# Nanobody replacements against a DUF1540 domain

The surface this nanobody covers combines short strands with proline-containing loops, offering both nonpolar patches and hydrogen-bonding groups. It belongs to a DUF1540 domain-containing protein from Lachnospiraceae. All structures and effects described here come from calculation, with no experimental measurement.

Target: MATLSCDAKNCMHNDAPYCCISHICVGGTKAMTEAETCCDNFKEKGSMAMNSACGQSRPNPMVDIECKACHCVYNENYHCRAEAVNICGPSASVCDETRCATFQAK

Starting nanobody: QVQLQESGGGLVQPGGSLRLSCAASGSTSGILAMGWYRQAPGKQREPVAISLRDGITAYAEPVKGRFTISRDNAQNKVYLQMNSLKPEDTAVYYCWLQTERNLGLSWGQGTQVTVSS

Predicted starting complex, target first:
Amino acid sequence: MATLSCDAKNCMHNDAPYCCISHICVGGTKAMTEAETCCDNFKEKGSMAMNSACGQSRPNPMVDIECKACHCVYNENYHCRAEAVNICGPSASVCDETRCATFQAK
Amino acid sequence: QVQLQESGGGLVQPGGSLRLSCAASGSTSGILAMGWYRQAPGKQREPVAISLRDGITAYAEPVKGRFTISRDNAQNKVYLQMNSLKPEDTAVYYCWLQTERNLGLSWGQGTQVTVSS
């Protein structure tokens, strides 16, 4: 588990700066830079009238983070061992426009 | 810049209690969360308890039911009441906070808690 903060305000799970889901996956199996990573759980607001995940859920900064970016120094067996993780994507409308700002290549 | 000062650590017997305190000073406007991490010998630092500005709390599974986090928002202090302490709770306990202006974690210097007979 790690502290998660996220500025992807257009995500249906975002209650700035915290996430309303308690488990996320960072994508980017071939990533060598943070720009090549993404939050697989990103879902754009507004195209569905159903934003109930955050409407009835409380935000929690203590999140379980699975990670496919195996070249990251914090990745151990597809889990993130960083103490804190920051996801960036303030203008994101798709998951590929988000990134893990904590990523560091081995 | 925020400064964090922990206190209340020490040596305690198994089954005992301690209350940790942390005071935040400096640029403390817009605090979103305060909480505690711990680092046991030979282990990575791990989250223990978190208190959000709106009163929501969360605890790591090993401490649920034994530890209670509370805040004094007027004084910018956070407390960790630790009951039913076990040897595996032995660690350096770090206070931390997160603000609206800086989403990175600000850390205290830590306070040692030792649970030993």
């Amino acid at each position: 588990m790690a502290t998660l903060s996220c500025d992807a305000k257009n995500c249906m799970h975002n209650d700035a700066p915290y996430c309303c889901i308690s488990h996320i996956c960072v994508g980017g199996t071939k990533a060598m830079t943070e720009a090549e990573t993404c939050c697989d759980n990103f879902k754009e607001k507004g195209s569905m009238a159903m934003n109930s995940a955050c409407g009835q859920s409380r935000p929690n900064p203590m999140v379980d983070i699975e990670c496919k970016a195996c070249h990251c120094v914090y990745n151990e067996n597809y889990h993130c061992r960083a103490e804190a993780v920051n996801i960036c994507g303030p203008s994101a409308s798709v998951c590929d426009e988000t990134r893990c700002a904590t990523f560091q290549a081995k | 810049q925020v400064q964090l000062q922990e206190s209340g650590g020490g040596l305690v017997q198994p089954g005992g209690s301690l209350r940790l305190s942390c005071a935040a000073s400096g640029s403390t406007s817009g605090i979103l969360a305060m909480g505690w991490y711990r680092q046991a010998p030979g282990k990575q630092r791990e989250p223990v308890a978190i208190s959000l500005r709106d009163g929501i709390t969360a605890y790591a599974e090993p401490v649920k039911g034994r530890f209670t986090i509370s805040r004094d928002n007027a004084q910018n202090k956070v407390y960790l009441q630790m009951n039913s302490l076990k040897p595996e709770d032995t660690a350096v306990y770090y206070c931390w906070l997160q603000t609206e202006r800086n989403l990175g974690l600000s850390w205290g210097q830590g306070t040692q808690v030792t649970v030993s007979s």

Residues are numbered sequentially along each chain, without an antibody numbering scheme. Initially, the binder's framework meets target Thr3 and Glu83, its CDR2 covers target Tyr18, Arg58, Pro59, Pro61 and Met62, and its CDR1 and CDR3 reach target Pro17. Each trial alters the baseline, the best design so far.

## Trial 1: W96H

What happens when histidine replaces the binder's CDR3 tryptophan?

Result: Predicted affinity rises. Trp96 only grazes target Thr3, and the smaller His96 makes no stable contact, so no new interaction explains the gain. W96H enters the baseline.

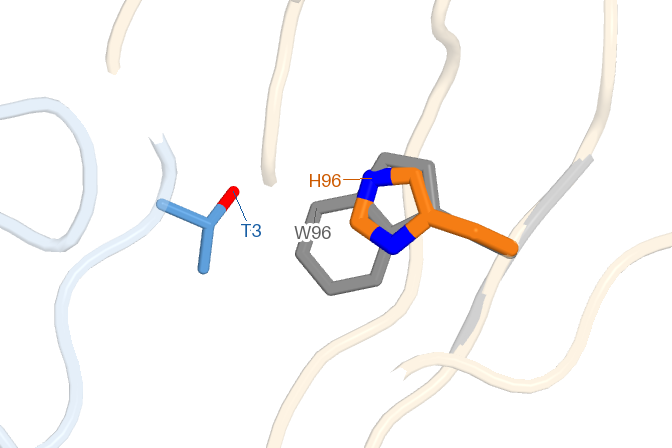
W96H near target Thr3, with the old side chain gray, the new one orange and target residues blue. Each close-up shows one of several predicted models, with close polar atoms joined by dashes; the text counts only contacts that most of the models share.

## Trial 2: L52Y and I56Q

How does CDR2 respond to tyrosine and glutamine?

Result: Predicted affinity falls sharply. In the baseline, binder Leu52 rests on target Tyr18 and Pro61, and binder Ile56 on target Arg58 and Pro59. The variant has no reliable binding pose. Added bulk or polarity could disturb this packing, but the replacements cannot be separated.

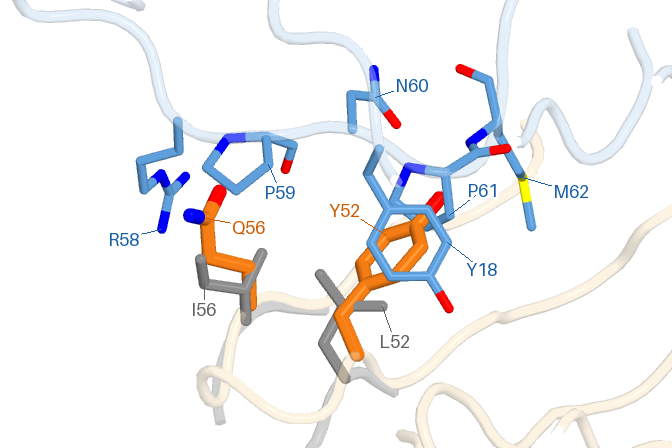
L52Y and I56Q overlaid on the baseline pose, near target Tyr18, Arg58 and Pro61.

## Trial 3: L32Y and A58L

What do larger side chains in CDR1 and CDR2 do?

Result: The calculation strongly disfavors the pair. Binder Leu32 lies against target Pro17, and binder Ala58 against target Pro61 and Met62. The variant cannot be placed with confidence, perhaps because one or both sites become crowded.

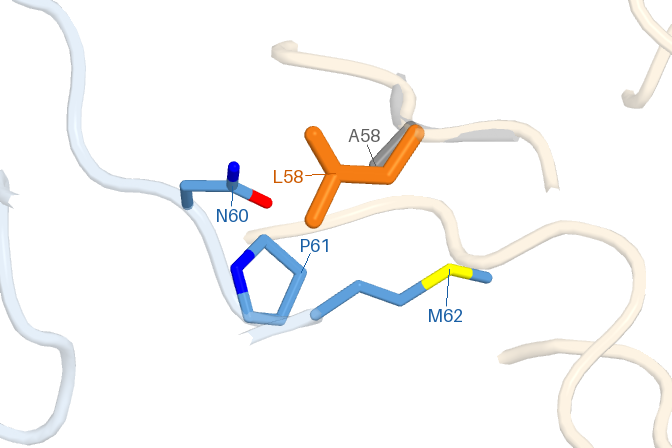
A58L overlaid on the baseline pose, beside target Pro61 and Met62.

## Trial 4: A58L and L103I

How does leucine at binder position 58 fare alongside a CDR3 isoleucine?

Result: There is a large fall in predicted affinity, with no dependable pose. Binder Leu103 normally contacts target Ser5 and Pro17, and isoleucine branches closer to the backbone. A58L, shared with trial 3, is the likelier suspect, though it is not isolated.

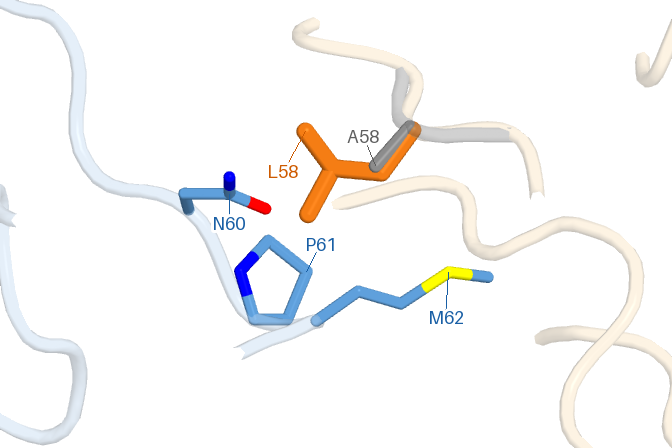
A58L superimposed on the baseline pose, near target Asn60, Pro61 and Met62.

## Trial 5: I56R and A58S

What follows from a charge and a hydroxyl in CDR2?

Result: The combination is strongly disfavored by the calculation, and its pose is uncertain. Binder Arg56 would put a positive charge where isoleucine touches target Arg58, so repulsion is plausible. This trial cannot reveal the serine's own effect.

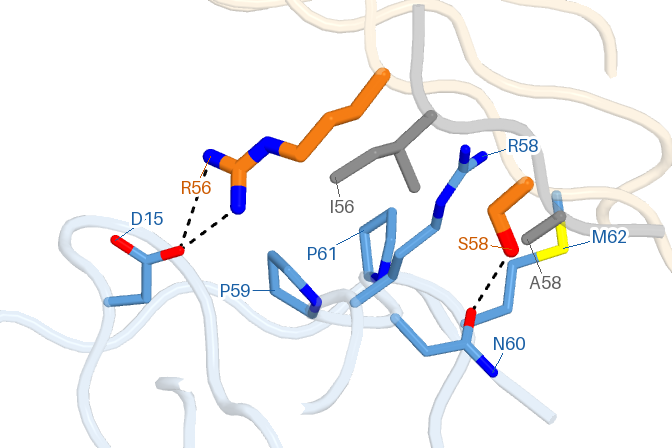
I56R and A58S near target Arg58, Pro59, Pro61 and Met62.

## Trial 6: A58V

What does valine alone do at binder position 58?

Result: Predicted affinity falls. Alanine's methyl group fits against target Pro61 and Met62, whereas valine yields no trustworthy pose. Even modest branching appears hard to accommodate.

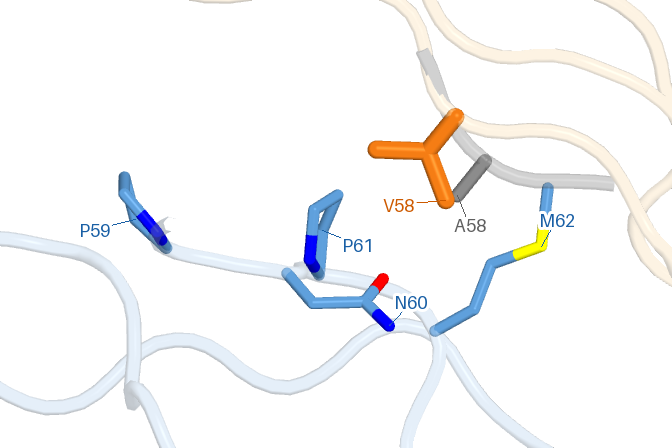
A58V beside target Asn60, Pro61 and Met62.

## Trial 7: A58I

How does isoleucine fare at the same position?

Result: Predicted affinity falls steeply, further than with valine. No convincing pose emerges. Together with the leucine variants, this suggests that target Pro61 and Met62 leave little room here.

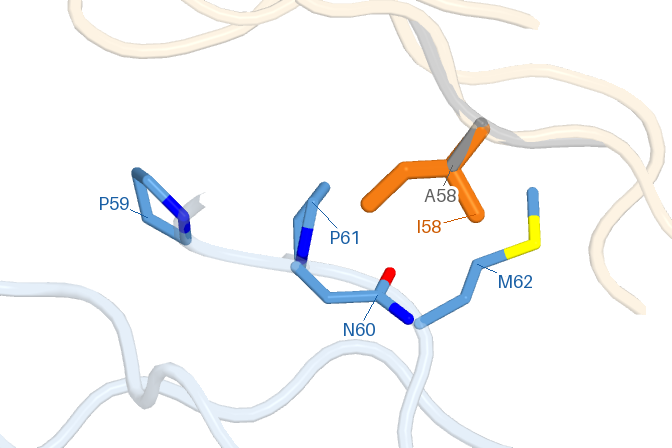
A58I overlaid on the baseline pose, next to target Pro61 and Met62.

## Trial 8: L52W

What happens with tryptophan at CDR2 position 52?

Result: The calculation disfavors it heavily. Binder Leu52 contacts target Tyr18 and Pro61, but the tryptophan variant has no reliable placement. Given the tyrosine in trial 2, aromatic rings may be too bulky for this site.

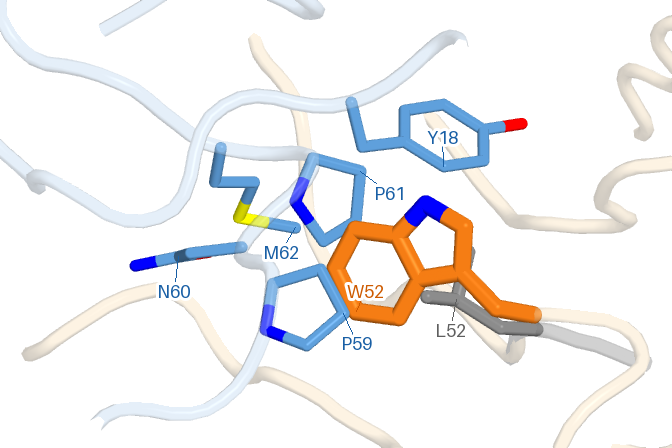
L52W superimposed on the baseline pose, near target Tyr18, Pro59 and Pro61.

## Trial 9: L52I

What changes when that leucine becomes its isomer?

Result: Predicted affinity rises. Binder Ile52 keeps the contacts with target Tyr18 and Pro61 and also reaches target Pro59. Next door, binder Arg53 gains a hydrogen bond to the backbone of target Asp15. The different branching seems to seat the loop better without adding volume. L52I is carried forward.

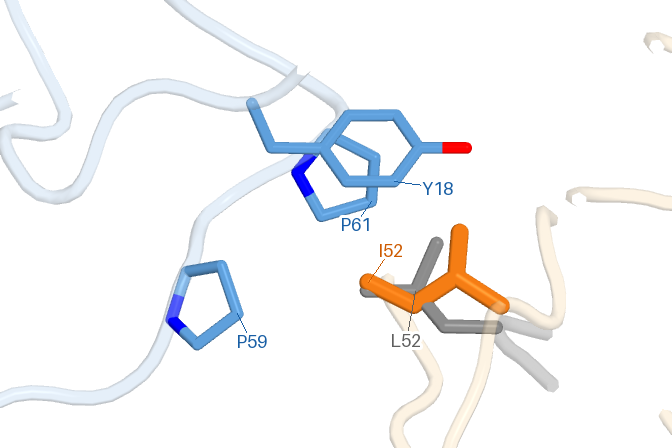
L52I among target Tyr18, Pro59 and Pro61.

## Trial 10: I56Y

What does tyrosine do at CDR2 position 56?

Result: Predicted affinity is essentially unchanged. Binder Tyr56 lies on target Arg58 and Pro59 as isoleucine does, so this site apparently has room for a ring. A hydrogen bond from binder Gln44 to target Arg81 appears without evident benefit. The baseline keeps Ile56.

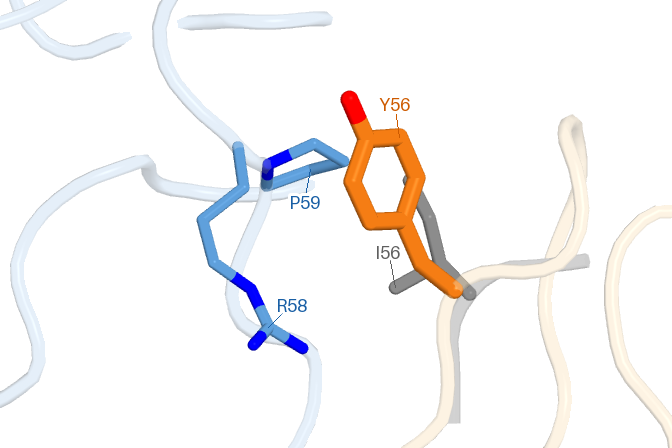
I56Y against target Arg58 and Pro59.

## Trial 11: G55T and L103M

How do a CDR2 threonine and a CDR3 methionine fare together?

Result: Predicted affinity falls a long way, and the pose becomes unreliable. In the baseline, binder Gly55 brushes target Arg58, and binder Leu103 rests on target Pro17. Threonine may restrict a turn that needs glycine, or methionine may fit the proline poorly.

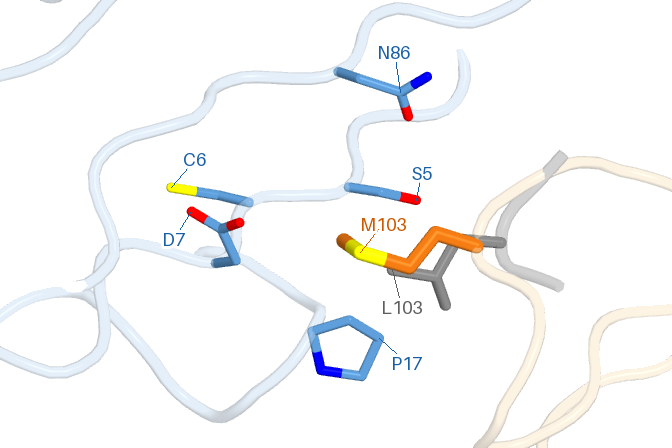
L103M near target Ser5, Pro17 and Asn86.

## Trial 12: I52L and R53M

What if binder position 52 returns to leucine while its neighbor becomes methionine?

Result: The calculation disfavors the pair. Binder Leu52 loses the contact with target Pro59. Binder Arg53 forms a salt bridge and a hydrogen bond to the backbone at target Asp15, and uncharged Met53 keeps neither. Both losses may contribute.

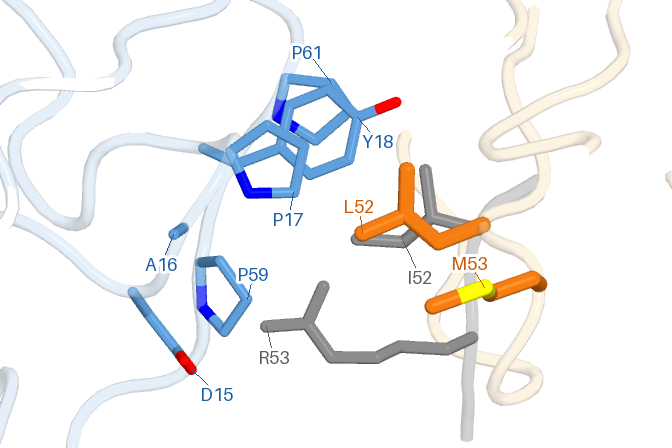
I52L and R53M near target Asp15, Tyr18, Pro59 and Pro61.

## Trial 13: I56Y and A58S

How do tyrosine and serine work together in CDR2?

Result: The pair is favored by the calculation. Binder Tyr56 keeps the packing on target Arg58 and Pro59. Where binder Ala58 touches target Pro61, Ser58 also contacts target Met62 and hydrogen-bonds to target Arg58. The backbone of binder Thr57 bonds to that arginine too, and binder Gln44 to target Arg81.

Since I56Y alone is neutral, serine probably supplies the gain, at least beside tyrosine: it adds a hydroxyl with little bulk. This also casts suspicion on I56R in trial 5, though that baseline differs. Both replacements are kept.

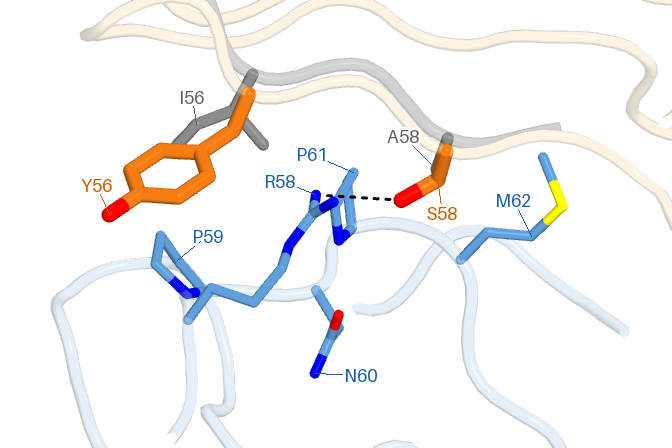
I56Y and A58S along target Arg58, Pro59, Pro61 and Met62.

## Trial 14: D54N and H96F

What follows from asparagine in CDR2 and phenylalanine in CDR3?

Result: Predicted affinity rises. Neither aspartate nor asparagine at binder position 54 has a lasting target contact, and binder Phe96 adds only a light touch on target Thr3. The contacts do not explain the gain or assign it to either replacement. Both join the baseline.

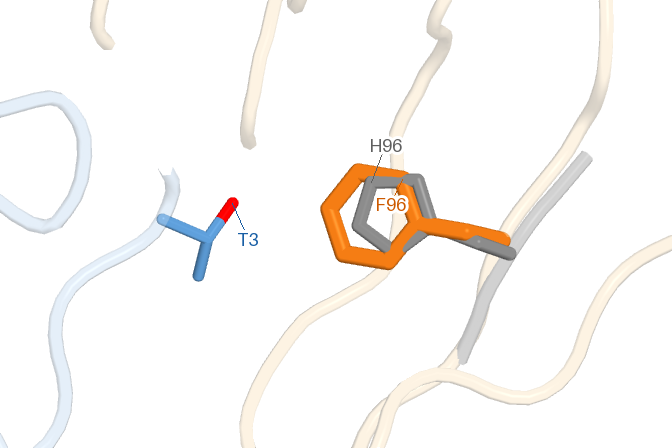
H96F near target Thr3.

## Trial 15: F96R

What does arginine do at binder position 96?

Result: It is strongly disfavored by the calculation, with no credible pose. Binder Phe96 hardly meets target Thr3, so lost contact is an unlikely cause. A long, charged side chain may unsettle a spot that accepts rings.

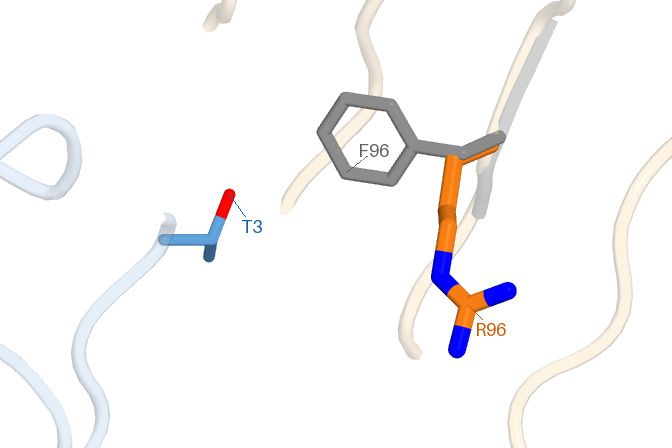
F96R overlaid on the baseline pose, near target Thr3.

## Trial 16: I50L and Y59W

How does the binder take leucine and tryptophan at the two ends of CDR2?

Result: Predicted affinity falls markedly. Binder Leu50 retains isoleucine's contacts with target Pro61 and Met62 and adds target Thr3, while binder Leu105 loses its contact with that threonine. Binder Trp59 skims target Met62 as tyrosine does. These small shifts do not account for so large a loss.

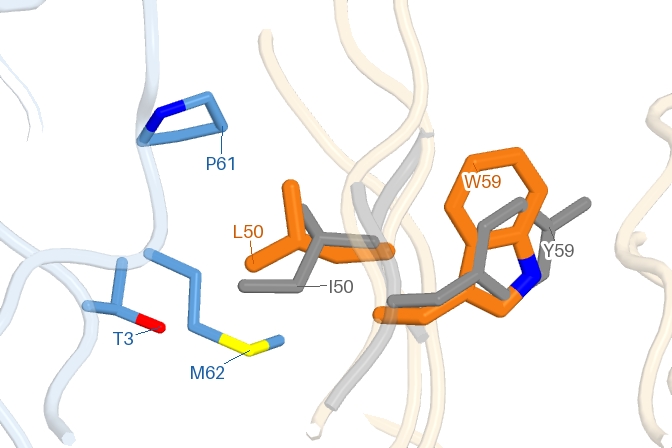
I50L and Y59W near target Thr3, Pro61 and Met62.

## Trial 17: L32W

What happens with tryptophan in CDR1?

Result: The calculation strongly disfavors it. Binder Leu32 nestles against target Pro17 and Tyr18, whereas the Trp32 variant has no dependable pose. The ring is probably too large, which would also fit the tyrosine in trial 3.

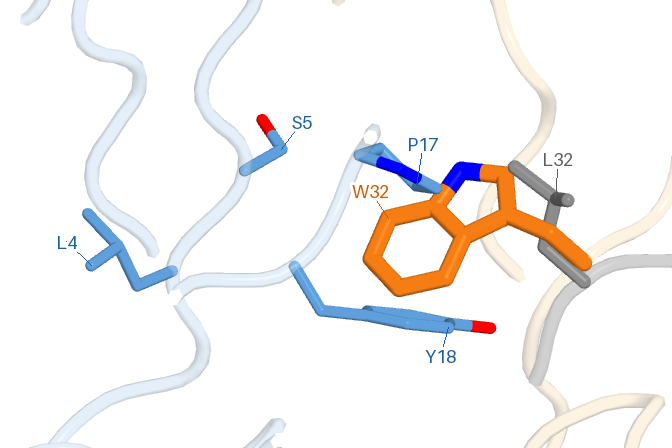
L32W beside target Ser5, Pro17 and Tyr18.

## Trial 18: I50Y and I52T

What if two CDR2 isoleucines become tyrosine and threonine?

Result: Predicted affinity falls sharply, and the pose is uncertain. In the baseline, binder Ile50 and Ile52 together cover target Tyr18, Pro59, Pro61 and Met62. Tyrosine may crowd this patch, while threonine offers it less nonpolar surface; their shares are unknown.

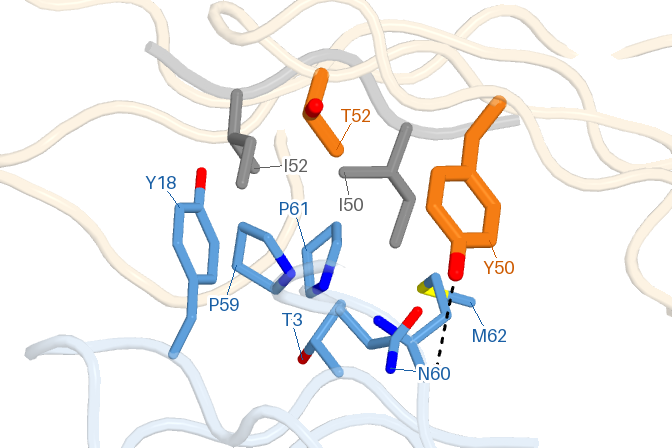
I50Y and I52T overlaid on the baseline pose, near target Tyr18, Pro61 and Met62.

## Trial 19: A33R and T57Y

How do a CDR1 arginine and a CDR2 tyrosine affect the design?

Result: The pair is heavily disfavored by the calculation. Binder Ala33 only brushes target Tyr18, whereas Arg33 contacts target Thr3 and Tyr18 and hydrogen-bonds to target Ser5 and the backbones of target Leu4 and Pro61. The backbones of binder Leu32 and Arg53 also bond to target Tyr18.

However, binder Tyr57 loses threonine's backbone bond to target Arg58, and binder Tyr37 loses its hydrogen bonds to target Thr3 and Glu83. The new contacts apparently cannot make up for these losses.

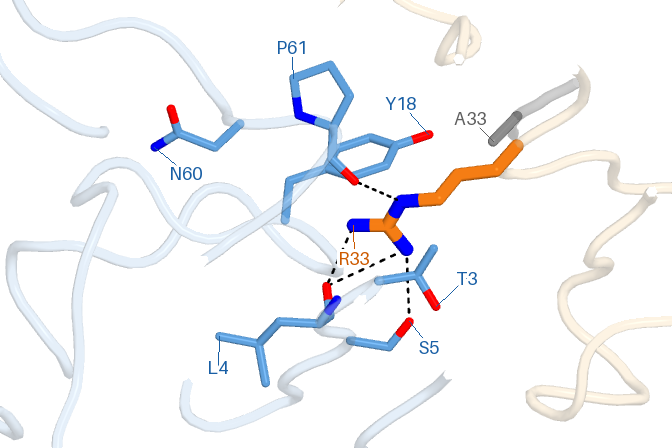
A33R near target Thr3, Leu4, Ser5, Tyr18 and Pro61.

## The resulting design

The best design, from trial 14, carries L52I, D54N, I56Y, A58S and W96F relative to the start. Its predicted affinity is far higher, and its interface is modelled confidently.

Final nanobody: QVQLQESGGGLVQPGGSLRLSCAASGSTSGILAMGWYRQAPGKQREPVAISIRNGYTSYAEPVKGRFTISRDNAQNKVYLQMNSLKPEDTAVYYCFLQTERNLGLSWGQGTQVTVSS

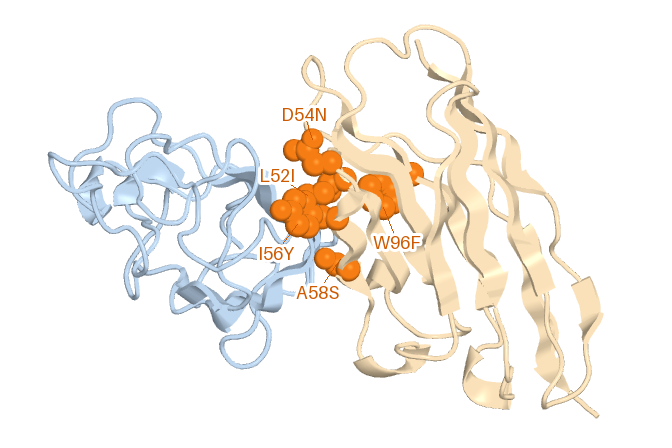
The final complex, with the target pale blue, the binder pale orange and side chains that differ from the start as orange spheres.

## What does this target want from a binder?

The predictions favor aliphatic side chains against the target's prolines: binder Ile50 on target Pro61 and Met62, Ile52 on target Tyr18, Pro59 and Pro61, and Leu32 and Leu103 on target Pro17. Binder position 58 suits a small residue, best of all serine, whose hydrogen bond goes to target Asn60 in the final model. Binder position 56 accepts isoleucine or tyrosine over target Arg58 and Pro59.

The favored designs also preserve the polar framework contacts: binder Tyr37 hydrogen-bonds to target Thr3 and Glu83, and binder Arg45 forms a salt bridge with that glutamate. In the final model, binder Thr57 and Gln98 add hydrogen bonds to target Arg58 and Tyr18, respectively.

The calculations argue against bulky rings at binder positions 32 and 52, branched side chains at 58, arginine at 96 and probably at 56, and new contacts that come at the expense of Tyr37's hydrogen bonds.